Scientist: The target is a winged helix-turn-helix transcriptional regulator from Emcibacteraceae: MGNQGPEISKSELKKYIDTCVCLNIRKASRAVTRLYDEALQGTGVRYTQLIILMVLDHLDNITVSGLAEELVMDTSTVARNLRPLEKQKLISVIPGKDRRQRIVSLTDKGHDVVKDGLQHWRVAQQKITENFTPDDFLSHLSSINNISDVVQRIAEPSSAVAPVVSPDGFAGPR

The starting minibinder is: MLTLEDFLKRFEELRKNGSFQELLNLWAQFRRDNAESDSEDQEIVTQIMFDAYKAIIDGEESSSQ

Predicted structure:
């Protein structure tokens, strides 16, 4: 440590760690994901796999890049998650009209896994919702969506220059 | 300012032709616009929104389409 910087005490560092937005969100995500994985025991898939299959069931055919956008995941991360699903014959991957694109779709076996997985998924959904009042639950869900929207606006180059006026004329509360 | 009457009308439209995210946004808007008003209307819209959420996750919405 050079002479130019103040030394951060361990108690100050703990306060920074405890208040870190990113760490708090990651801890919540891991805890929630573990609950869903526990509910999915016996289905042959983990939560991340099930959500990919559910999105494919909804969209029918989609490129790997399109799937990554829907899931808010890196394309490489999606590709790694797709490999075991293809090996299990839960999805089909074929060339698109642009031969550089890969089209992903759900197989009949994949549809069966989604159907079975949804029964287990509902158990986790019910455990979460029953531990909050309706108002608290909806507020939490709305807050999570709002955090994502705000952060996305911050990350866009144009949003750092001027006040943002939404397409609906919403300027946001002060 | 979103009134209860406006909420109910838009909620019915979104239930038929909209997404869950639009419903949640409408609910959140009502709560912001009416944050300092009578809590009875807020309880009504919250129960309506929560009942819709429960119907969706329980699979009851797929039979009505």
């Amino acid at each position: 440590m050079g002479n130019q910087g103040p030394e951060i005490s361990k108690s100050e560092l703990k306060k920074y760690i405890d208040t870190c937005v990113c760490l708090n969100i990651r801890k919540a995500s891991r805890a929630v994901t573990r609950l869903y994985d526990e509910a999915l025991q016996g289905t042959g898939v983990r939560y991340t796999q099930l959500i990919i299959l559910m999105v494919l069931d909804h969209l029918d055919n989609i490129t790997v890049s399109g799937l990554a956008e829907e899931l808010v995941m890196d394309t490489s991360t999606v590709a790694r998650n797709l490999r075991p699903l293809e090996k299990q014959k839960l999805i089909s991957v074929i060339p698109g009209k642009d031969r550089r694109q890969r089209i992903v779709s759900l197989t009949d076996k994949g549809h069966d896994v989604v159907k079975d997985g949804l029964q287990h998924w509902r158990v986790a959904q019910q455990k979460i919702t029953e531990n909050f009042t309706p108002d608290d639950f909806l507020s939490h869900l709305s807050s999570i969506n709002n955090i994502s929207d705000v952060v996305q606006r911050i990350a866009e180059p144009s949003s750092a220059v001027a006040p943002v006026v939404s397409p609906d004329g919403f300027a946001g509360p002060r | 300012m979103l009134t209860l009457e406006d909420f109910l009308k838009r909620f019915e439209e979104l239930r038929k032709n909209g997404s869950f995210q639009e419903l949640l946004n409408l609910w959140a808007q009502f709560r912001r616009d009416n944050a300092e008003s009578d809590s009875e209307d807020q309880e009504i819209v919250t129960q309506i929104m929560f009942d819709a959420y429960k119907a969706i996750i329980d699979g009851e919405e797929s039979s009505s389409q």

How does it sit?

Colleague: Every structure and binding effect here is predicted, not measured. Binder helices 2 and 3 lie against a helical site spanning target residues 121 to 149; lower numbers belong to the binder. They cover hydrophobic Phe137, Leu138 and Leu141, with polar contacts around them.

Scientist: With that as the running best, what do W27D and D58Y do?

Colleague: Trp27 rests on the target's Leu138 and Ser139, and Asp58 hydrogen-bonds to Gln126. The design scores far below the start, with no reliable placement. Putting a charge against Leu138 is a plausible cause, though the mutations aren't separated.

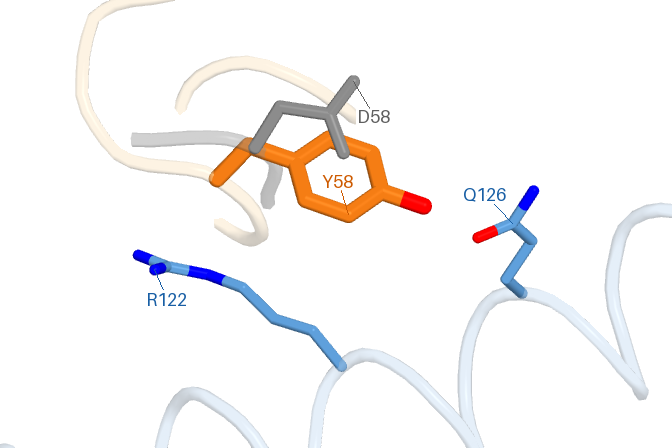
D58Y near Arg122 and Gln126, with the old side chain gray, the new one orange and target residues blue. Only one of the repeated predictions is pictured each time, with dashes for its possible hydrogen bonds; the text counts only contacts that most of the models share.

Scientist: And D58Y with L24S, R32I and M49I?

Colleague: Leu24 contacts Leu138, Leu141 and Ser142, Met49 meets Leu138, and Arg32 has no steady partner. The predicted loss is large and the pose uncertain. Small, polar serine may leave the target's leucines uncovered.

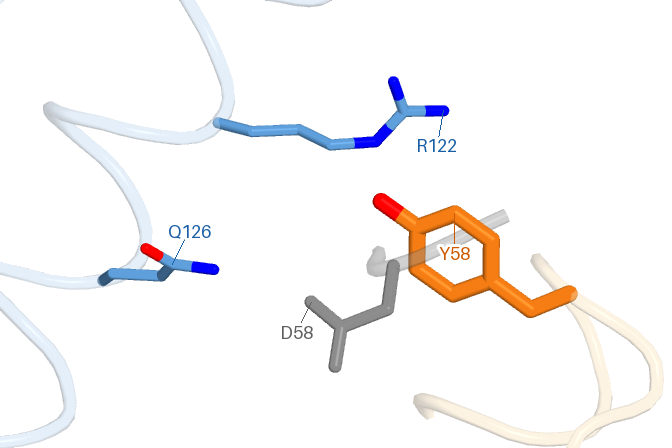
D58Y laid onto the earlier design's pose, near Arg122 and Gln126.

Scientist: What about Y53F, I57V and D58M?

Colleague: Tyr53 lies against Thr129 and Phe137 and hydrogen-bonds to Gln125. Ile57 touches Trp121, with a backbone hydrogen bond to Arg122. This design ranks better and becomes the running best. Phe53 loses the hydrogen bond but keeps the packing, Val57 adds Gln125, and Met58 trades Gln126 for Arg122. Nonpolar contact may outweigh the lost bonds.

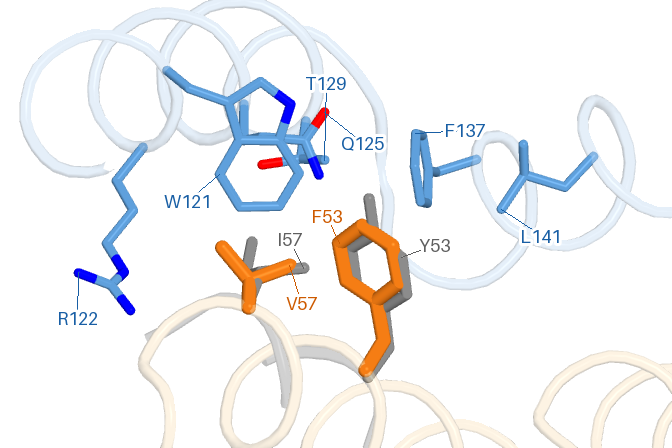
Y53F and I57V among Trp121, Arg122, Gln125, Thr129 and Phe137.

Scientist: From there, F53M and M58N?

Colleague: These replace the ring against Thr129 and Phe137 and the chain along Arg122. They are predicted to impair binding. Met53 retains only Phe137 and Asn58 just grazes Arg122, although binder Phe50 gains Leu138. Both replacements probably cover less surface.

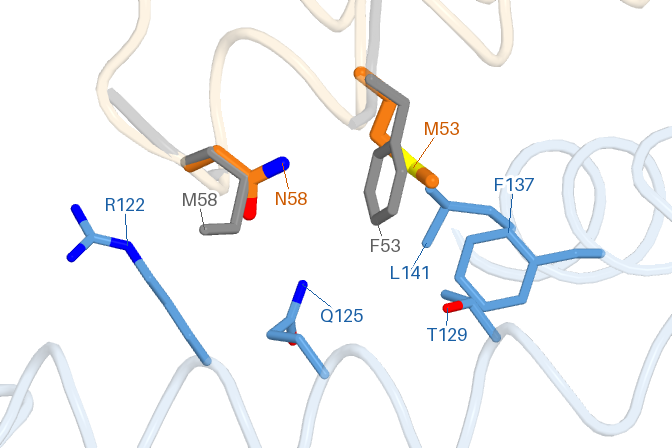
F53M and M58N with Arg122, Thr129 and Phe137.

Scientist: How about A28D, T46S, F50Q and V57A?

Colleague: Ala28 brushes Ser142, Thr46 meets Pro134 and Asp135, Phe50 spans Thr129, Pro134 and Phe137, and Val57 contacts Trp121 and Gln125. The design ranks far worse, without a dependable pose. Stripping so much nonpolar surface could explain that.

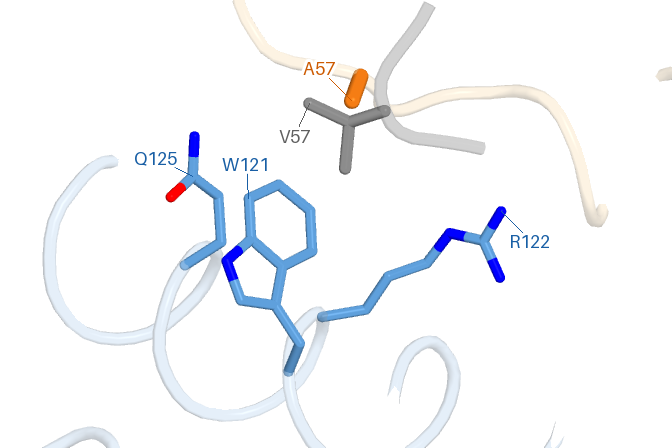
V57A beside Trp121, Arg122 and Gln125.

Scientist: What happens with Q21Y, V57I and M58Y?

Colleague: Gln21 hydrogen-bonds to the target's Asn145, while Val57 and Met58 sit by Trp121 and Arg122. The result scores below the running best. Tyr21 touches Asn145 without that bond, Ile57 keeps valine's contacts, and Tyr58 adds a hydrogen bond to Gln126. These contacts don't clearly explain the loss.

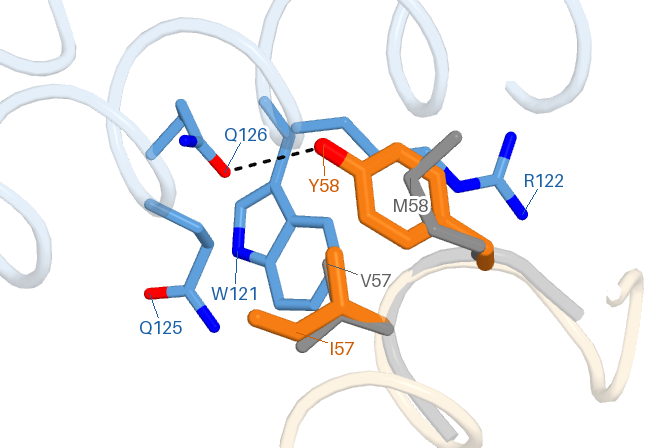
V57I and M58Y near Trp121, Arg122, Gln125 and Gln126.

Scientist: And W27I, T46K and M58Q?

Colleague: Trp27 covers Leu138 and Ser139, Thr46 adjoins Pro134 and Asp135, and Met58 lines Arg122. A large predicted loss follows, with no trustworthy arrangement. Isoleucine may be too small to replace tryptophan, or lysine too long for threonine's spot.

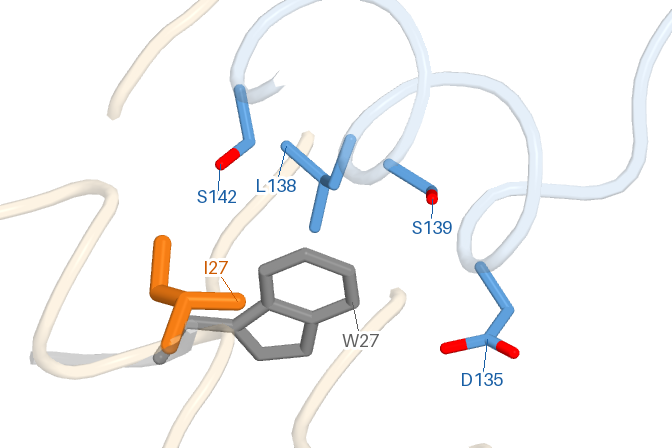
W27I near Asp135, Leu138, Ser139 and Ser142.

Scientist: What of D41E, M49A and F53M?

Colleague: Asp41 makes no lasting contact, Met49 touches Leu138, and Phe53 meets Thr129 and Phe137. This ranks worse. Glu41 stays unengaged and Met53 keeps both partners, but Ala49 hardly reaches Leu138. Binder Phe50 gains Leu138 as Phe20 loses Leu141. Thinner hydrophobic packing is the likely cost.

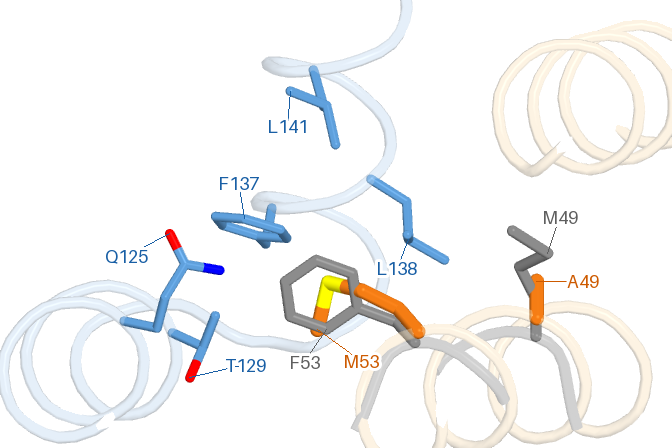
F53M and M49A with Thr129, Phe137 and Leu138.

Scientist: How do Q21R and M49L fare?

Colleague: Gln21 has its hydrogen bond to Asn145, and Met49 leans on Leu138. The pair is predicted to improve binding and joins the running best. Arg21 lies along Asn145 and forms a salt bridge with Asp149, while Leu49 keeps Leu138. Again Phe50 gains Leu138 and Phe20 loses Leu141. The charge pair probably helps, though leucine may contribute.

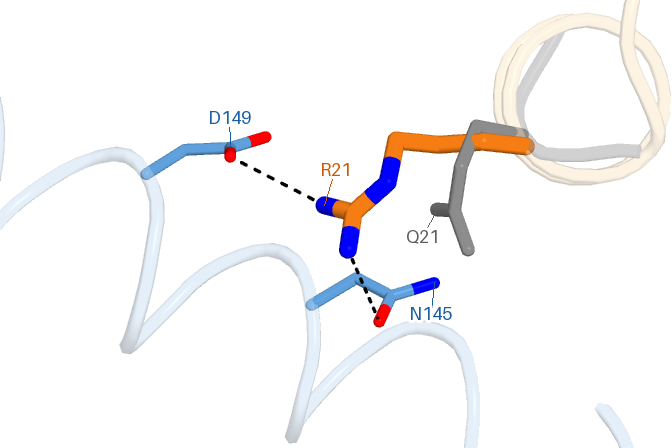
Q21R beside Asn145 and Asp149.

Scientist: Then R21E and F53N?

Colleague: Arg21 holds that salt bridge, and Phe53 covers Thr129 and Phe137. The design scores far below the running best. Glu21 puts negative charge near Asp149, Asn53 only skims Phe137 and Leu141, and Phe50 loses Leu138. Repulsion and lost packing probably compound each other.

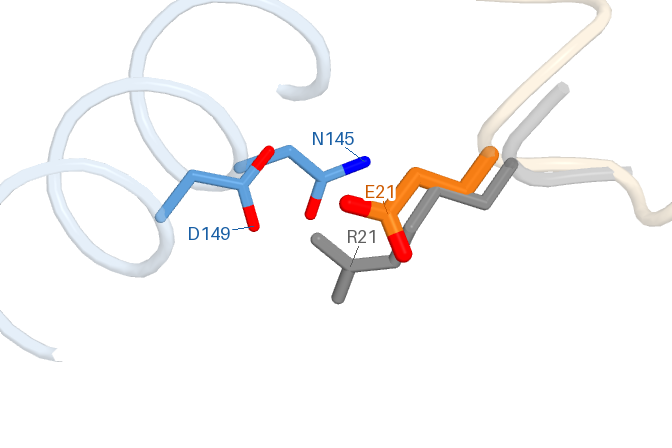
R21E beside Asn145 and Asp149.

Scientist: What about K16R, Q42R, K54M and V57S?

Colleague: Of these binder residues, only Val57 steadily engages the target, at Trp121, Arg122 and Gln125. The set brings a predicted gain and is carried forward. Met54 reaches Thr129, and Ser57 gives up Trp121 but hydrogen-bonds to Gln125, keeping the backbone bond to Arg122. Phe53 gains Leu141, Phe50 loses Leu138, and neither new arginine finds a steady partner. Positions 54 and 57 seem the likeliest contributors.

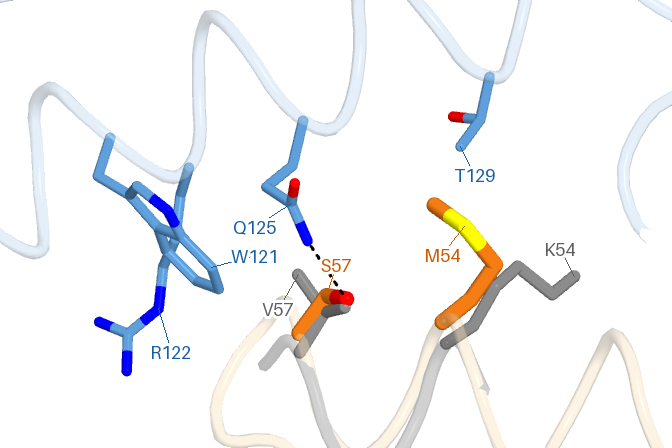
V57S and K54M with Trp121, Arg122, Gln125 and Thr129.

Scientist: And L24I, R31I, F50Y and F53I?

Colleague: Leu24 and the two phenylalanines cover the hydrophobic patch, and Arg31 forms a salt bridge with Asp135. This ranks far worse. Ile24 loses Leu138, Ile31 loses the bridge, Tyr50 loses Thr129, and Ile53 makes only glancing contact. Ser57's hydrogen bonds also go. Thr46 bonds to Asp135 and Met54 reaches Phe137, apparently too little compensation. Shape seems to matter alongside hydrophobicity.

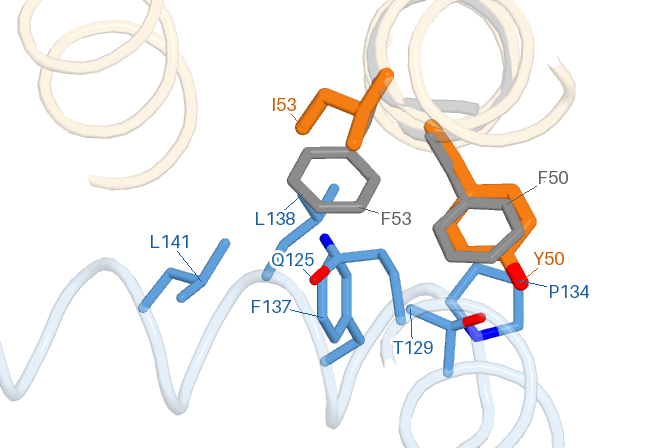
F50Y and F53I among Thr129, Pro134, Phe137, Leu138 and Leu141.

Scientist: What do Q47N, F50A and M54Q do?

Colleague: Gln47 grazes Pro134, Phe50 spans Thr129, Pro134 and Phe137, and Met54 touches Thr129. The mutations are predicted to impair binding. Asn47 has no steady contact, Ala50 keeps only Pro134, and Gln54 switches to a hydrogen bond with Gln126. That bond probably cannot repay the lost packing.

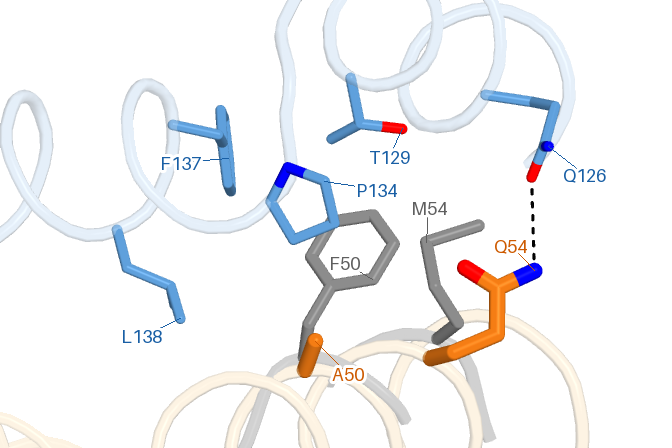
F50A and M54Q near Gln126, Thr129, Pro134 and Phe137.

Scientist: How about W27F, A28H and F53R?

Colleague: Trp27 lies over Leu138 and Ser139, Ala28 brushes Ser142, and Phe53 contacts Thr129, Phe137 and Leu141. The predicted loss is large, and the placement unreliable. Arginine's charge probably suits that hydrophobic patch poorly, though the other mutations may share the blame.

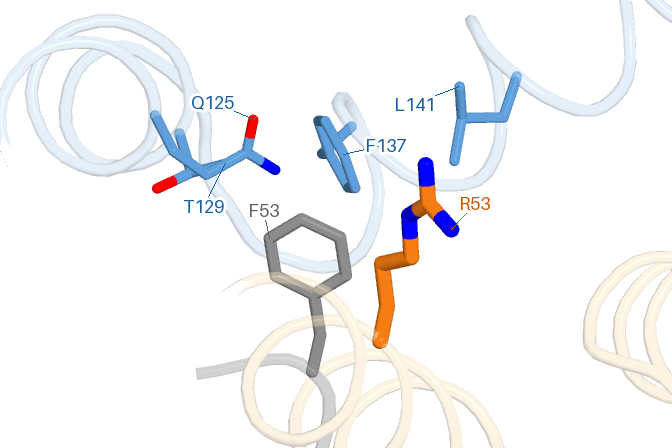
F53R among Gln125, Thr129, Phe137 and Leu141.

Scientist: And L24Y, A28M, R31M and M58Q?

Colleague: Leu24 sits against Leu138, Leu141 and Ser142, with Ala28 nearby. Arg31 pairs with Asp135, and Met58 touches Arg122. The design scores far below the running best, and no convincing pose emerges. Larger side chains may crowd Ser142, and methionine cannot form the salt bridge.

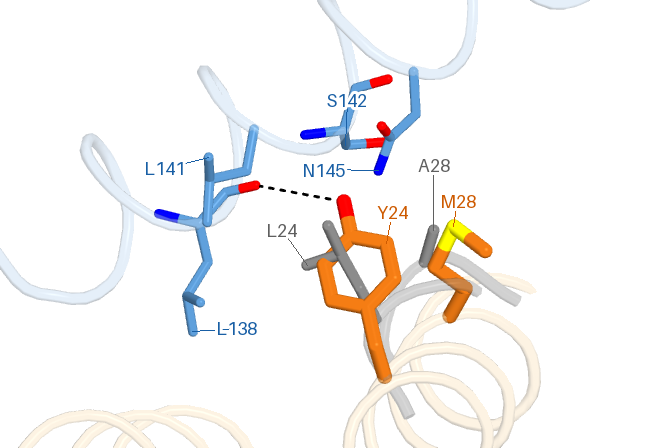
L24Y and A28M near Leu138, Leu141, Ser142 and Asn145.

Scientist: What about R21K, L24Y, W27Y and M58N?

Colleague: Arg21 now hydrogen-bonds to Asn145, including its backbone, besides pairing with Asp149. Leu24 and Trp27 share Leu138, and Met58 meets Arg122. This ranks far worse. Tyr24 hydrogen-bonds to Ser142 but leaves both target leucines. Lys21 only grazes Asp149, as Tyr27 does Asp135 and Leu138, and Asn58 does Arg122. Similar charge or aromatic character apparently doesn't guarantee the same fit.

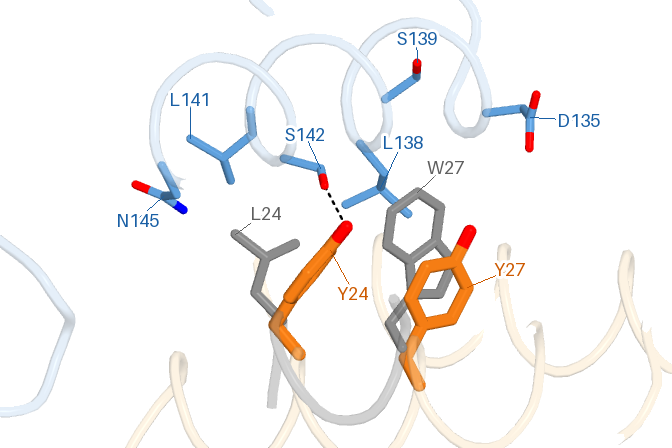
L24Y and W27Y with Asp135, Leu138, Leu141 and Ser142.

Scientist: Which design is best overall?

Colleague: The one carrying K16R, Q21R, Q42R, M49L, Y53F, K54M, I57S and D58M relative to the start. It ranks far better than the start, with a confidently predicted interface: MLTLEDFLKRFEELRRNGSFRELLNLWAQFRRDNAESDSEDREIVTQILFDAFMAISMGEESSSQ

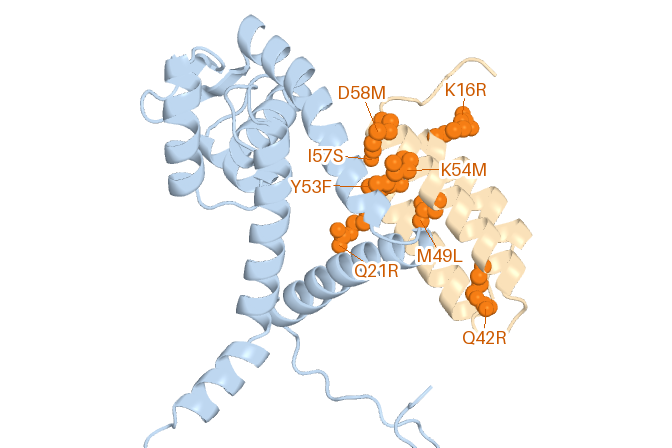
The final complex, target pale blue and binder pale orange, with side chains that differ from the start as orange spheres.

Scientist: So what does this target want?

Colleague: The predictions favor a close-fitting hydrophobic center: binder Leu24, Trp27 and Leu49 around the target's Leu138, and Phe50 and Phe53 against Phe137 and Thr129. Around that, they favor arginines at 21 and 31 facing Asp149 and Asp135, Thr46 by Pro134, and methionines at 54 and 58 along Thr129 and Arg122. Position 57 accepts a small polar side chain that bonds to Gln125.

They disfavor small or charged residues in the center, negative charge near Asp149, tyrosine at 24, and trading nonpolar contact for a hydrogen bond to Gln126. Since the mutations come in groups, each preference is an inference.